The target is an N-acetyltransferase from Actinomycetota, possibly a single domain of it: MDVKVTDVPGNKRYEARGDGGETAGFAEYRTTTDGLVVFTHTEVDPSYKGQGVGGRLVQGALDDVRAHGMRVLPVCSFVRKWIERHPDYADLVYRVEESRVTD

The starting binder is a nanobody, numbered sequentially rather than by an antibody scheme: QVQLVESGGGLVQAGGSLRLSCAASGFTETNLNRYWYRQAPGKEREWVAAIYSDDDSTEYADSVKGRFTISRDNAKNTVYLQMNSLKPEDTAVYYCYVLQLVQYWGQGTQVTVSA

The two are predicted to dock like this:
């Protein structure tokens, strides 16, 4: 199933849109002043269940976050579980200490 | 106090074997997904292996499939990486990793494979 994943800052969420422009799902977020994207809630429209929309939504959102040099905090369990099964995205998750901050 | 402590690294000749351990403590949950990563000098950190808590399935990076085996002992809250048929390109610092809300990493253990 091909959907287009787009950042919609006015709604503070990433949206997955089908061929007709309808919203198939979304991943809500908040941002911090430090460039952290906090994913809080994810939904997939029931009519799109079982078509891989949730995974495409998360991947598209995380790829966009990476492209903007930002990090994520996966408060939303859907996003967190996706990252757990895609370890190549692990370093995108926020790490509290071991950063250059204490240097 | 959350801790991940790797051990078992060392110097080994090509073709040899080594077993790494990672003991976890201080986590409120005991059945967590466990991961190994490595970072070679001058390179970015790369994922190596995972063992998943929900179905005990394992997954490996293509570069180590067939040579490395991840396993765990839940009674000891410890995960292992059995590394066989080692090659010089396996030389790296090996880290264990746990994801909850944020990333947790161990301090790393050096593995050096000489030709």
């Amino acid at each position: 199933m091909d959907v287009k994943v787009t950042d919609v800052p006015g709604n503070k969420r990433y949206e997955a849109r089908g061929d007709g422009g309808e919203t198939a799902g979304f991943a809500e977020y908040r941002t911090t002043t430090d460039g952290l994207v906090v994913f809080t809630h994810t939904e997939v429209d029931p009519s799109y269940k079982g078509q891989g929309v949730g995974g495409r939504l998360v991947q598209g959102a995380l790829d966009d976050v990476r492209a903007h040099g930002m990090r994520v905090l996966p408060v939303c369990s859907f996003v967190r579980k996706w990252i757990e099964r895609h370890p190549d995205y692990a370093d995108l998750v926020y790490r509290v200490e071991e950063s250059r901050v204490t240097d | 106090q959350v801790q991940l402590v790797e051990s078992g690294g060392g110097l080994v000749q090509a073709g040899g074997s080594l077993r790494l351990s990672c003991a976890a403590s201080g986590f409120t949950e005991t059945n967590l997904n466990r991961y190994w990563y490595r970072q070679a000098p001058g390179k970015e950190r790369e994922w190596v292996a995972a063992i998943y808590s929900d179905d005990d399935s394992t997954e490996y990076a293509d570069s180590v499939k067939g040579r490395f085996t991840i396993s765990r002992d839940n009674a000891k809250n410890t995960v292992y990486l059995q590394m066989n048929s080692l090659k010089p390109e396996d030389t790296a610092v090996y880290y264990c990793y746990v994801l909850q809300l944020v990333q947790y990493w161990g301090q790393g253990t050096q593995v050096t494979v000489s030709a």

Every structure and every effect on binding described here is a computed prediction, not a measurement.

The first mutant is Y35K. The binder's Tyr35, in CDR1, lies against Glu84 and Pro87 on a helical stretch of the target and hydrogen-bonds to the Glu84 backbone. Here the change lowers predicted binding. The model can no longer place the nanobody with confidence. Lysine might seem a natural partner for a glutamate, but a flexible, charged chain probably cannot reproduce the tyrosine's combination of packing and a well-placed hydrogen bond.

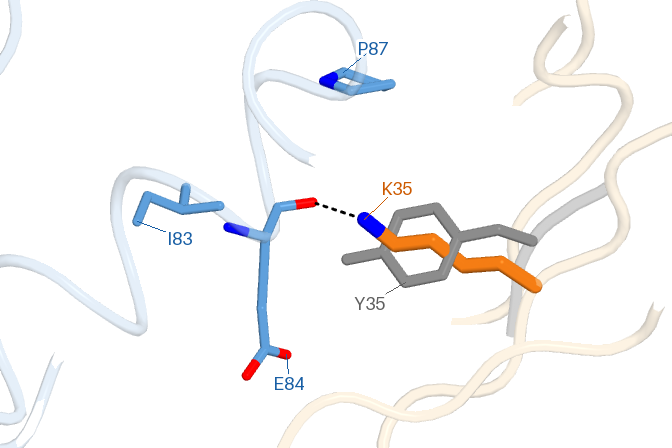
Y35K beside the target's Ile83, Glu84 and Pro87, with the old side chain in gray, the new one in orange and target residues in blue. Here and below, any dashes link polar atoms that lie close in one sampled model; a bond that most other predictions lack is treated as absent in the text.

Y35F keeps the ring that covers the target's Glu84 and Pro87 and removes only the hydroxyl. The prediction marks it as affinity-reducing. Again there is no reliable pose. Since a ring alone is not enough, the hydroxyl's bond to the Glu84 backbone is likely to matter.

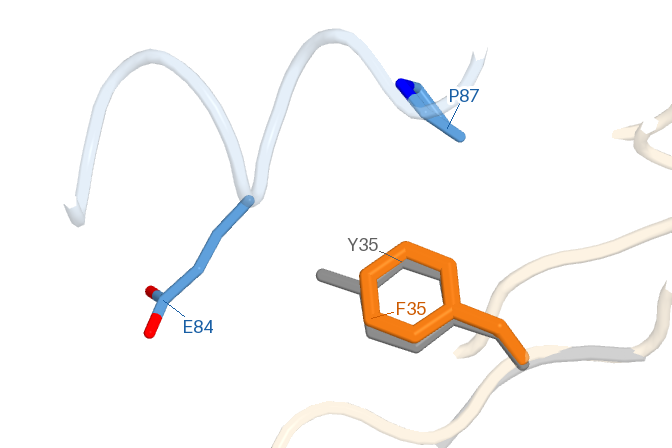
Y35F laid onto the earlier design's pose, with the target's Glu84 and Pro87.

L99Y moves to CDR3, where the binder's Leu99 nestles against the target's Ile83 and Val93. At first pass, the model suggests that it hurts binding. The mutant has no well-defined position on the target. Leucine suits such aliphatic neighbors, and a long, flat ring with a polar tip is presumably the wrong shape.

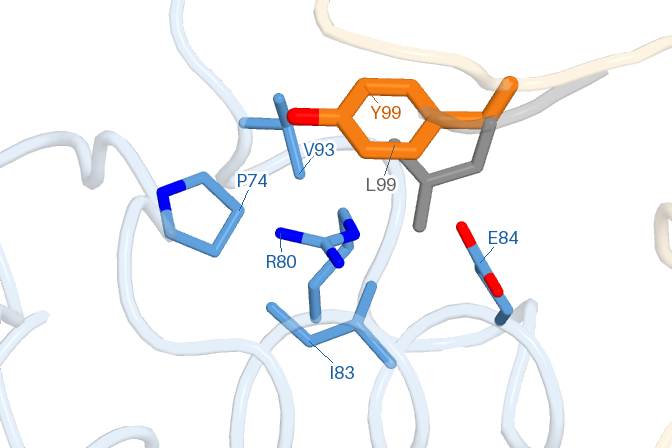
L99Y with the target's Pro74, Arg80, Ile83, Glu84 and Val93.

Y52D puts an acid in CDR2, where the binder's Tyr52 rests against the target's Arg85. This mutant is expected to be less able to bind than the incumbent, which is still the starting design. The docking becomes uncertain. The binder's Asp54 and Asp55 already form salt bridges with that arginine, so another acid may add little while giving up what tyrosine supplies.

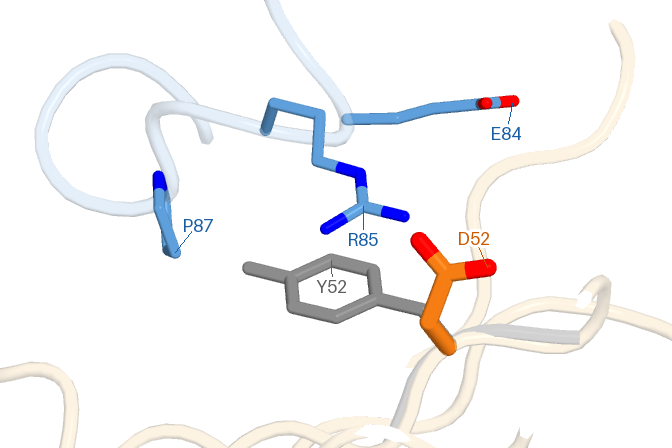
Y52D laid onto the earlier design's pose, with the target's Glu84, Arg85 and Pro87.

Y52R tries the opposite charge in place of the same ring on the target's Arg85. In predicted binding, it is inferior to the incumbent. No convincing complex emerges. Repulsion between arginines could contribute, but with both charges faring poorly, the simpler inference is that the tyrosine itself is missed.

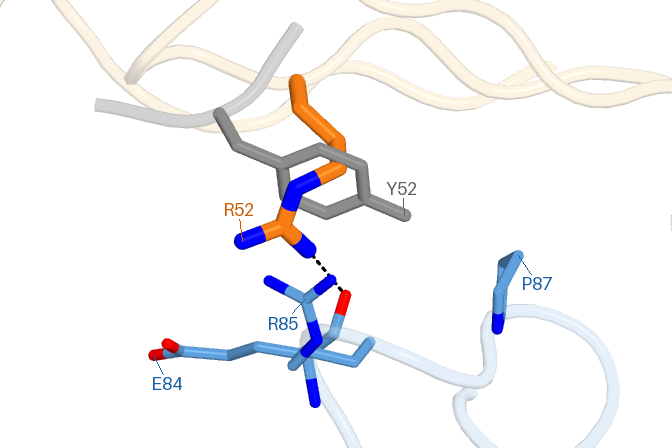
Y52R with the target's Glu84, Arg85 and Pro87.

L99P replaces the leucine on the target's Ile83 and Val93 with a small, rigid residue. Here modelled binding falls, and the pose is left unresolved. Proline has less reach, lacks a backbone NH and restricts the chain, so it may both weaken the hydrophobic contact and distort CDR3.

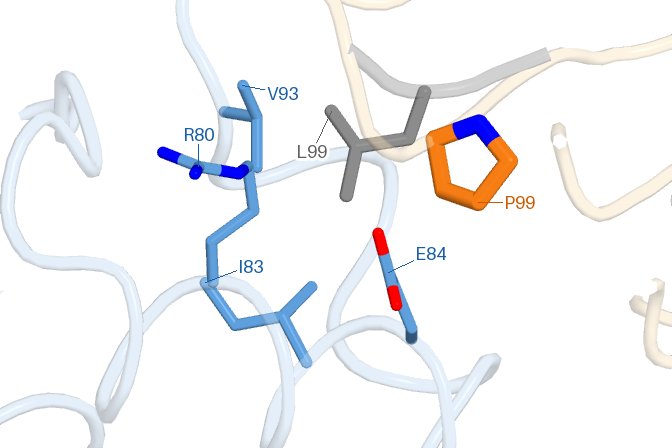
L99P laid onto the earlier design's pose, with the target's Arg80, Ile83, Glu84 and Val93.

L99W offers the target's Ile83 and Val93 the largest side chain in place of that leucine. It is classed as reducing predicted affinity. The model does not settle on a binding mode. Taken with tyrosine and proline, this suggests that the site selects for leucine's size and shape, and that more hydrophobic surface is no help in itself.

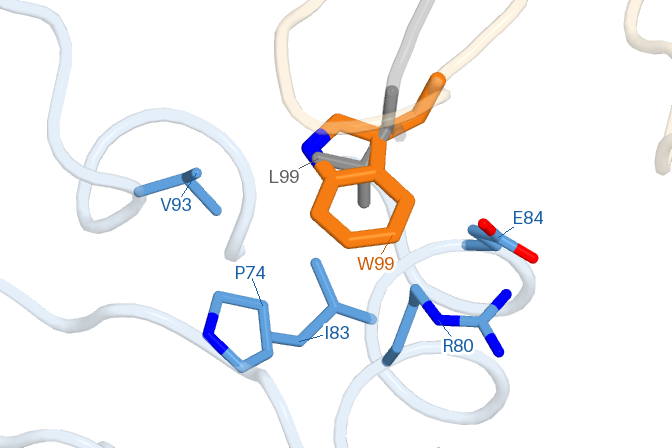
L99W with the target's Pro74, Arg80, Ile83, Glu84 and Val93.

Y52L swaps the ring lying on the target's Arg85 for an uncharged, branched side chain. On the computed evidence, it seems to hurt binding. The nanobody's placement is again doubtful. Plain hydrophobic contact apparently cannot stand in for tyrosine, which is both flat and polar at its tip.

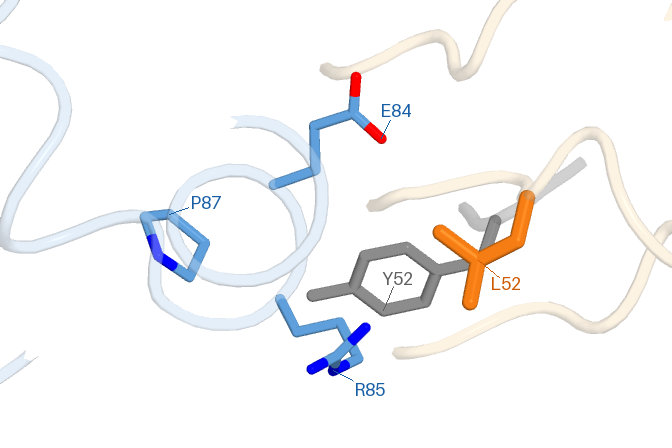
Y52L with the target's Glu84, Arg85 and Pro87.

N33Y changes the binder's Asn33, a CDR1 residue that hydrogen-bonds to the target's Glu84. The mutant is predicted to be less able to bind. It yields no trustworthy pose. Tyrosine can also donate a hydrogen bond, but from much farther out, so it probably overshoots a partner that the short amide reaches comfortably.

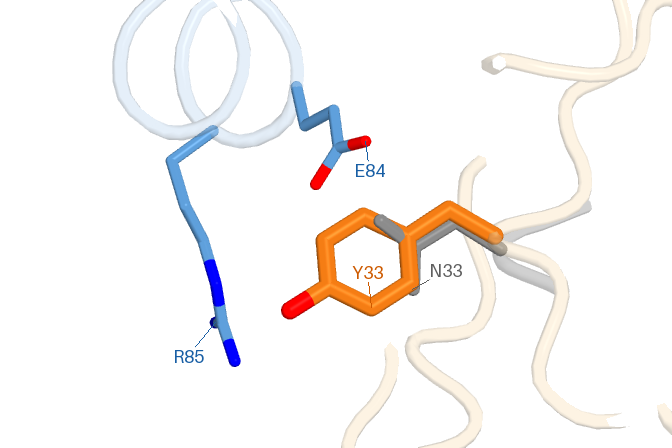
N33Y laid onto the earlier design's pose, with the target's Glu84 and Arg85.

D55G removes the side chain of the binder's Asp55, which forms a salt bridge from CDR2 to the target's Arg85. For binding, the model puts it below the incumbent. The complex is no longer predicted with any assurance. Losing the charge pair is the likely cause, even with Asp54 still present, and glycine may loosen the loop as well.

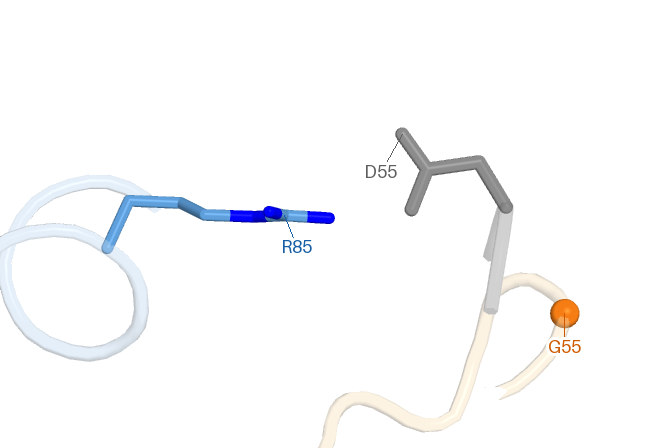
D55G with the target's Arg85.

Y97F takes the hydroxyl off the binder's Tyr97, which sits at the base of CDR3 against the target's Ala90. Here predicted binding rises, and the mutant becomes the incumbent. Phe97 keeps the contact with Ala90. Elsewhere, the binder's Leu101 picks up the target's Pro74, while its framework Tyr37 stops packing against Ala90. Unlike Tyr35, Tyr97 shows no hydrogen bond to the target, so a purely nonpolar ring may be the better neighbor for an alanine methyl.

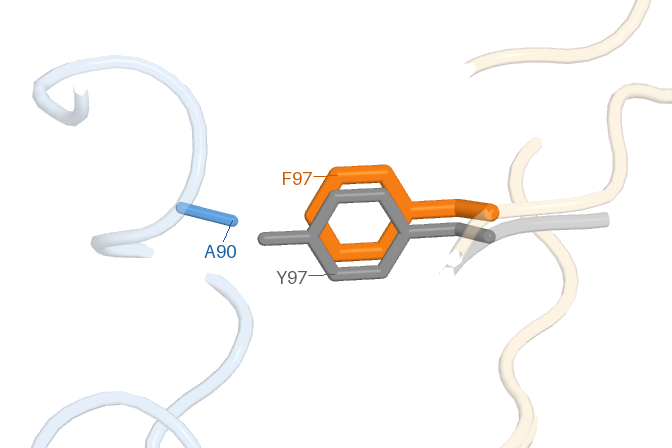
Y97F with the target's Ala90.

S57T, made on top of Y97F, adds a methyl to the binder's Ser57, a CDR2 residue that hydrogen-bonds to the target's Arg85 in the incumbent. The prediction is roughly affinity-neutral, and the incumbent stays. Thr57 only grazes the arginine. That the hydrogen bond can go at so little cost suggests it is peripheral.

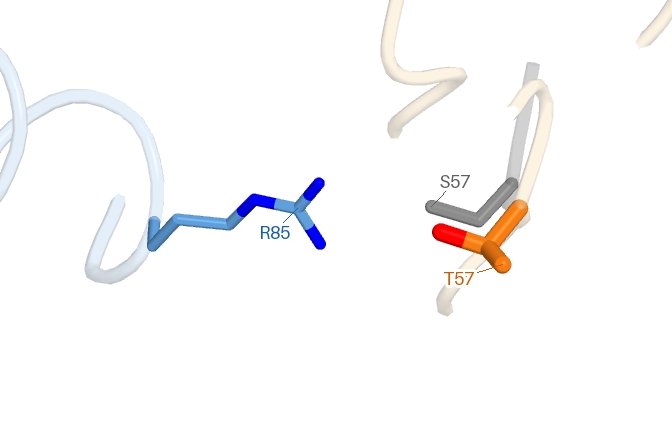
S57T with the target's Arg85.

L101F enlarges the binder's Leu101, in CDR3, which lies across Leu73, Pro74 and Val75 where a target strand runs into a loop. It appears to hurt modelled binding. Phe101 keeps Val75 and reaches the target's Arg80, but loses Leu73 and Pro74. The ring seems to fit the patch less well than leucine, trading snug aliphatic packing for a less useful contact.

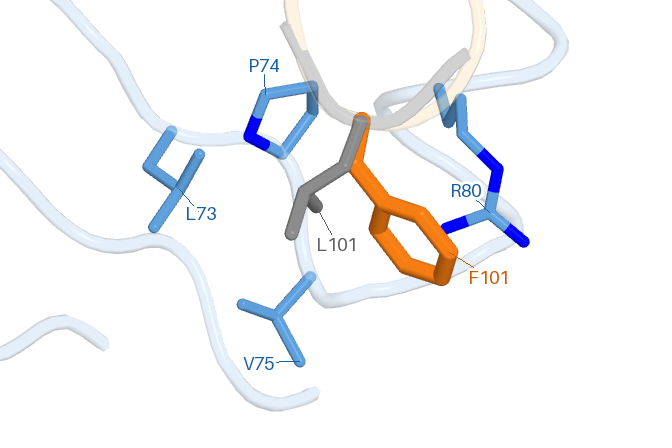
L101F with the target's Leu73, Pro74, Val75 and Arg80.

Q103S shortens the binder's Gln103, also in CDR3. The glutamine hydrogen-bonds to the backbone of the target's Ala90 and Val93 and leans on Val93 and Arg95, while its own main chain pairs with that of Tyr94. This mutant is expected to be far better able to bind, and it becomes the incumbent, with Y97F retained.

Ser103 gives up Ala90 and Arg95 but now hydrogen-bonds to the backbone of both Val93 and Tyr94, keeping the packing on Val93 and the main-chain pairing. The binder's Tyr37 gains packing against the target's Pro87 and Ala90, and Leu101 lets go of Pro74. A plausible reading is that a short hydroxyl satisfies the target loop at close range, with less flexibility to lose, and lets the framework seat more closely.

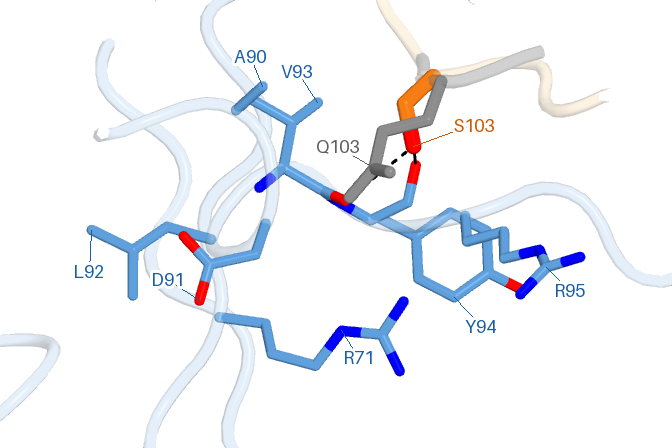
Q103S with the target's Arg71, Ala90, Asp91, Leu92, Val93, Tyr94 and Arg95.

Y52W, on the Y97F/Q103S background, gives the target's Arg85 a larger ring than the tyrosine it has been resting on. In predicted binding, it is far inferior to the incumbent. The model finds no dependable pose. Aromatic character is evidently not sufficient, and the indole may be too broad or put its polar group in the wrong place.

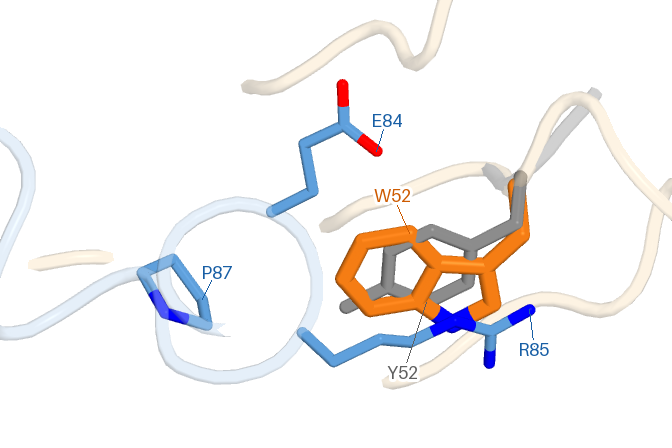
Y52W laid onto the earlier design's pose, with the target's Glu84, Arg85 and Pro87.

Y104R changes the binder's Tyr104, at the end of CDR3, which covers the target's Val96 in the incumbent. Here computed binding drops sharply. Arg104 hardly meets the valine. A charged chain is probably a poor cover for a hydrophobic residue, and it adds positive charge near the target's Arg95, although one lost contact may not explain so large a fall.

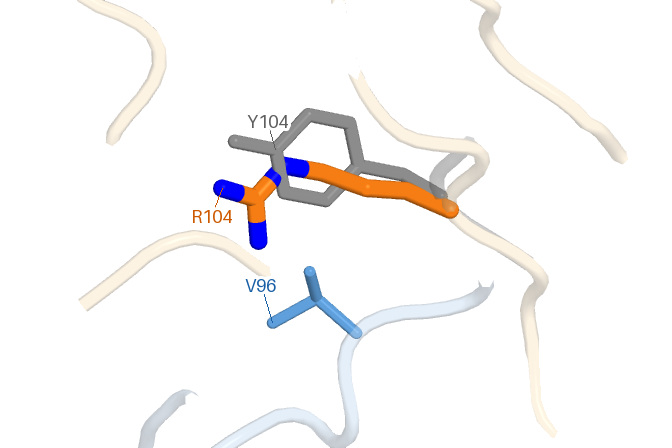
Y104R with the target's Val96.

Y52F keeps the ring that lies along the target's Arg85 and drops just its hydroxyl. The model marks it as strongly affinity-reducing. Even this small change leaves the binding mode uncertain. The hydroxyl therefore seems important, yet Tyr52 shows only packing with the target, so the contacts do not tell us why.

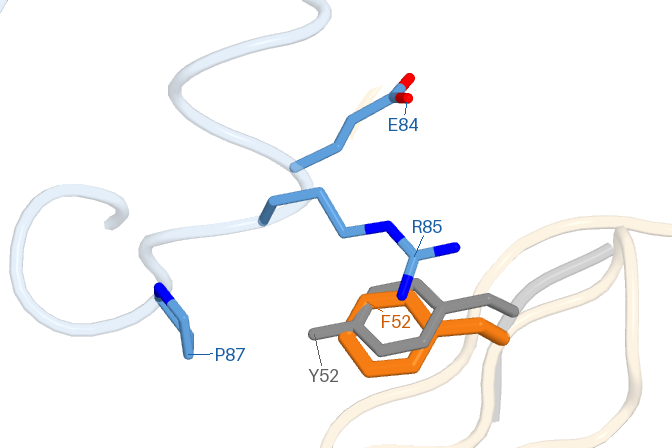
Y52F with the target's Glu84, Arg85 and Pro87.

D55W puts a bulky aromatic in place of the aspartate paired with the target's Arg85. By the prediction, it seems to hurt binding badly. Trp55 makes no consistent contact with the target. Glycine and tryptophan lie at opposite extremes of size and both lose ground, which points to the missing carboxylate as the common cause.

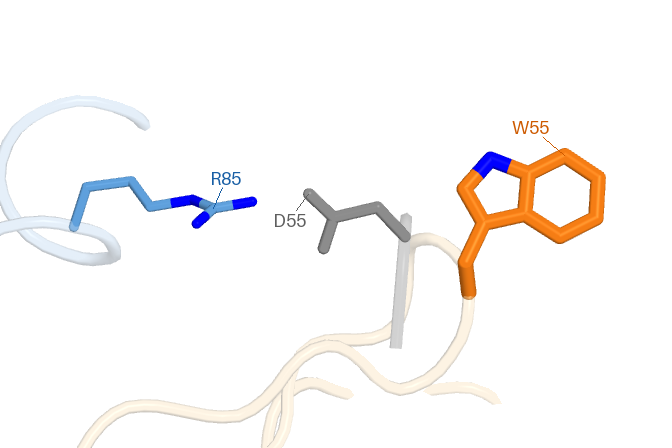
D55W with the target's Arg85.

The best design overall is Y97F/Q103S, predicted to bind far better than the start, with an interface modelled at moderate confidence: QVQLVESGGGLVQAGGSLRLSCAASGFTETNLNRYWYRQAPGKEREWVAAIYSDDDSTEYADSVKGRFTISRDNAKNTVYLQMNSLKPEDTAVYYCFVLQLVSYWGQGTQVTVSA

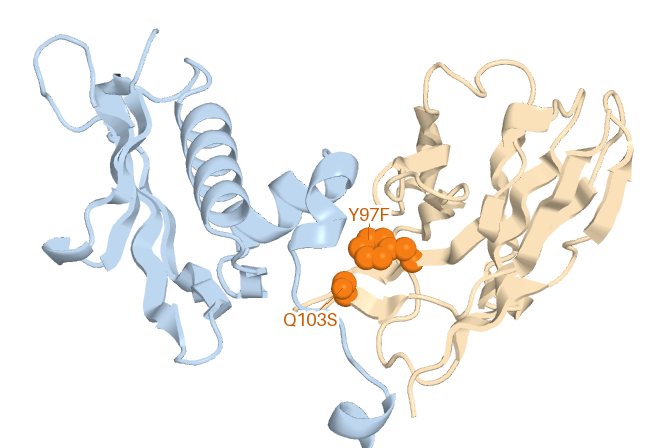
The whole final complex, with the target in pale blue, the binder in pale orange and the side chains changed by Y97F/Q103S as orange spheres.

On the target's helical stretch around Glu84, Arg85 and Pro87, the predictions favor precisely placed polar groups. The binder's Asn33 and Tyr35 hydrogen-bond to Glu84, while Tyr52, Asp54 and Asp55 gather around Arg85. Positions 35 and 52 want tyrosine with its hydroxyl, position 55 an acid, and position 33 its short amide rather than a long ring. Position 57 takes serine or threonine about equally. Asp54 was never varied, nor were the framework residues Tyr37 and Trp47, which pack against the target's Pro87.

Along CDR3, the predictions favor close-fitting, mostly nonpolar side chains: phenylalanine at 97 against the target's Ala90, leucine at 99 against Ile83 and Val93, leucine at 101 against Leu73 and Val75, and tyrosine at 104 over Val96. The largest predicted gain comes from serine at 103, a small polar residue that bonds to the backbone of the target's Val93 and Tyr94.

The changes to avoid, by these predictions, are aromatic rings in place of either leucine, proline at 99, a charged residue in place of Tyr35, Tyr52 or Tyr104, and loss of the acid at 55. Removing a tyrosine hydroxyl is favored beside the target's nonpolar Ala90, but not beside its charged Glu84 and Arg85.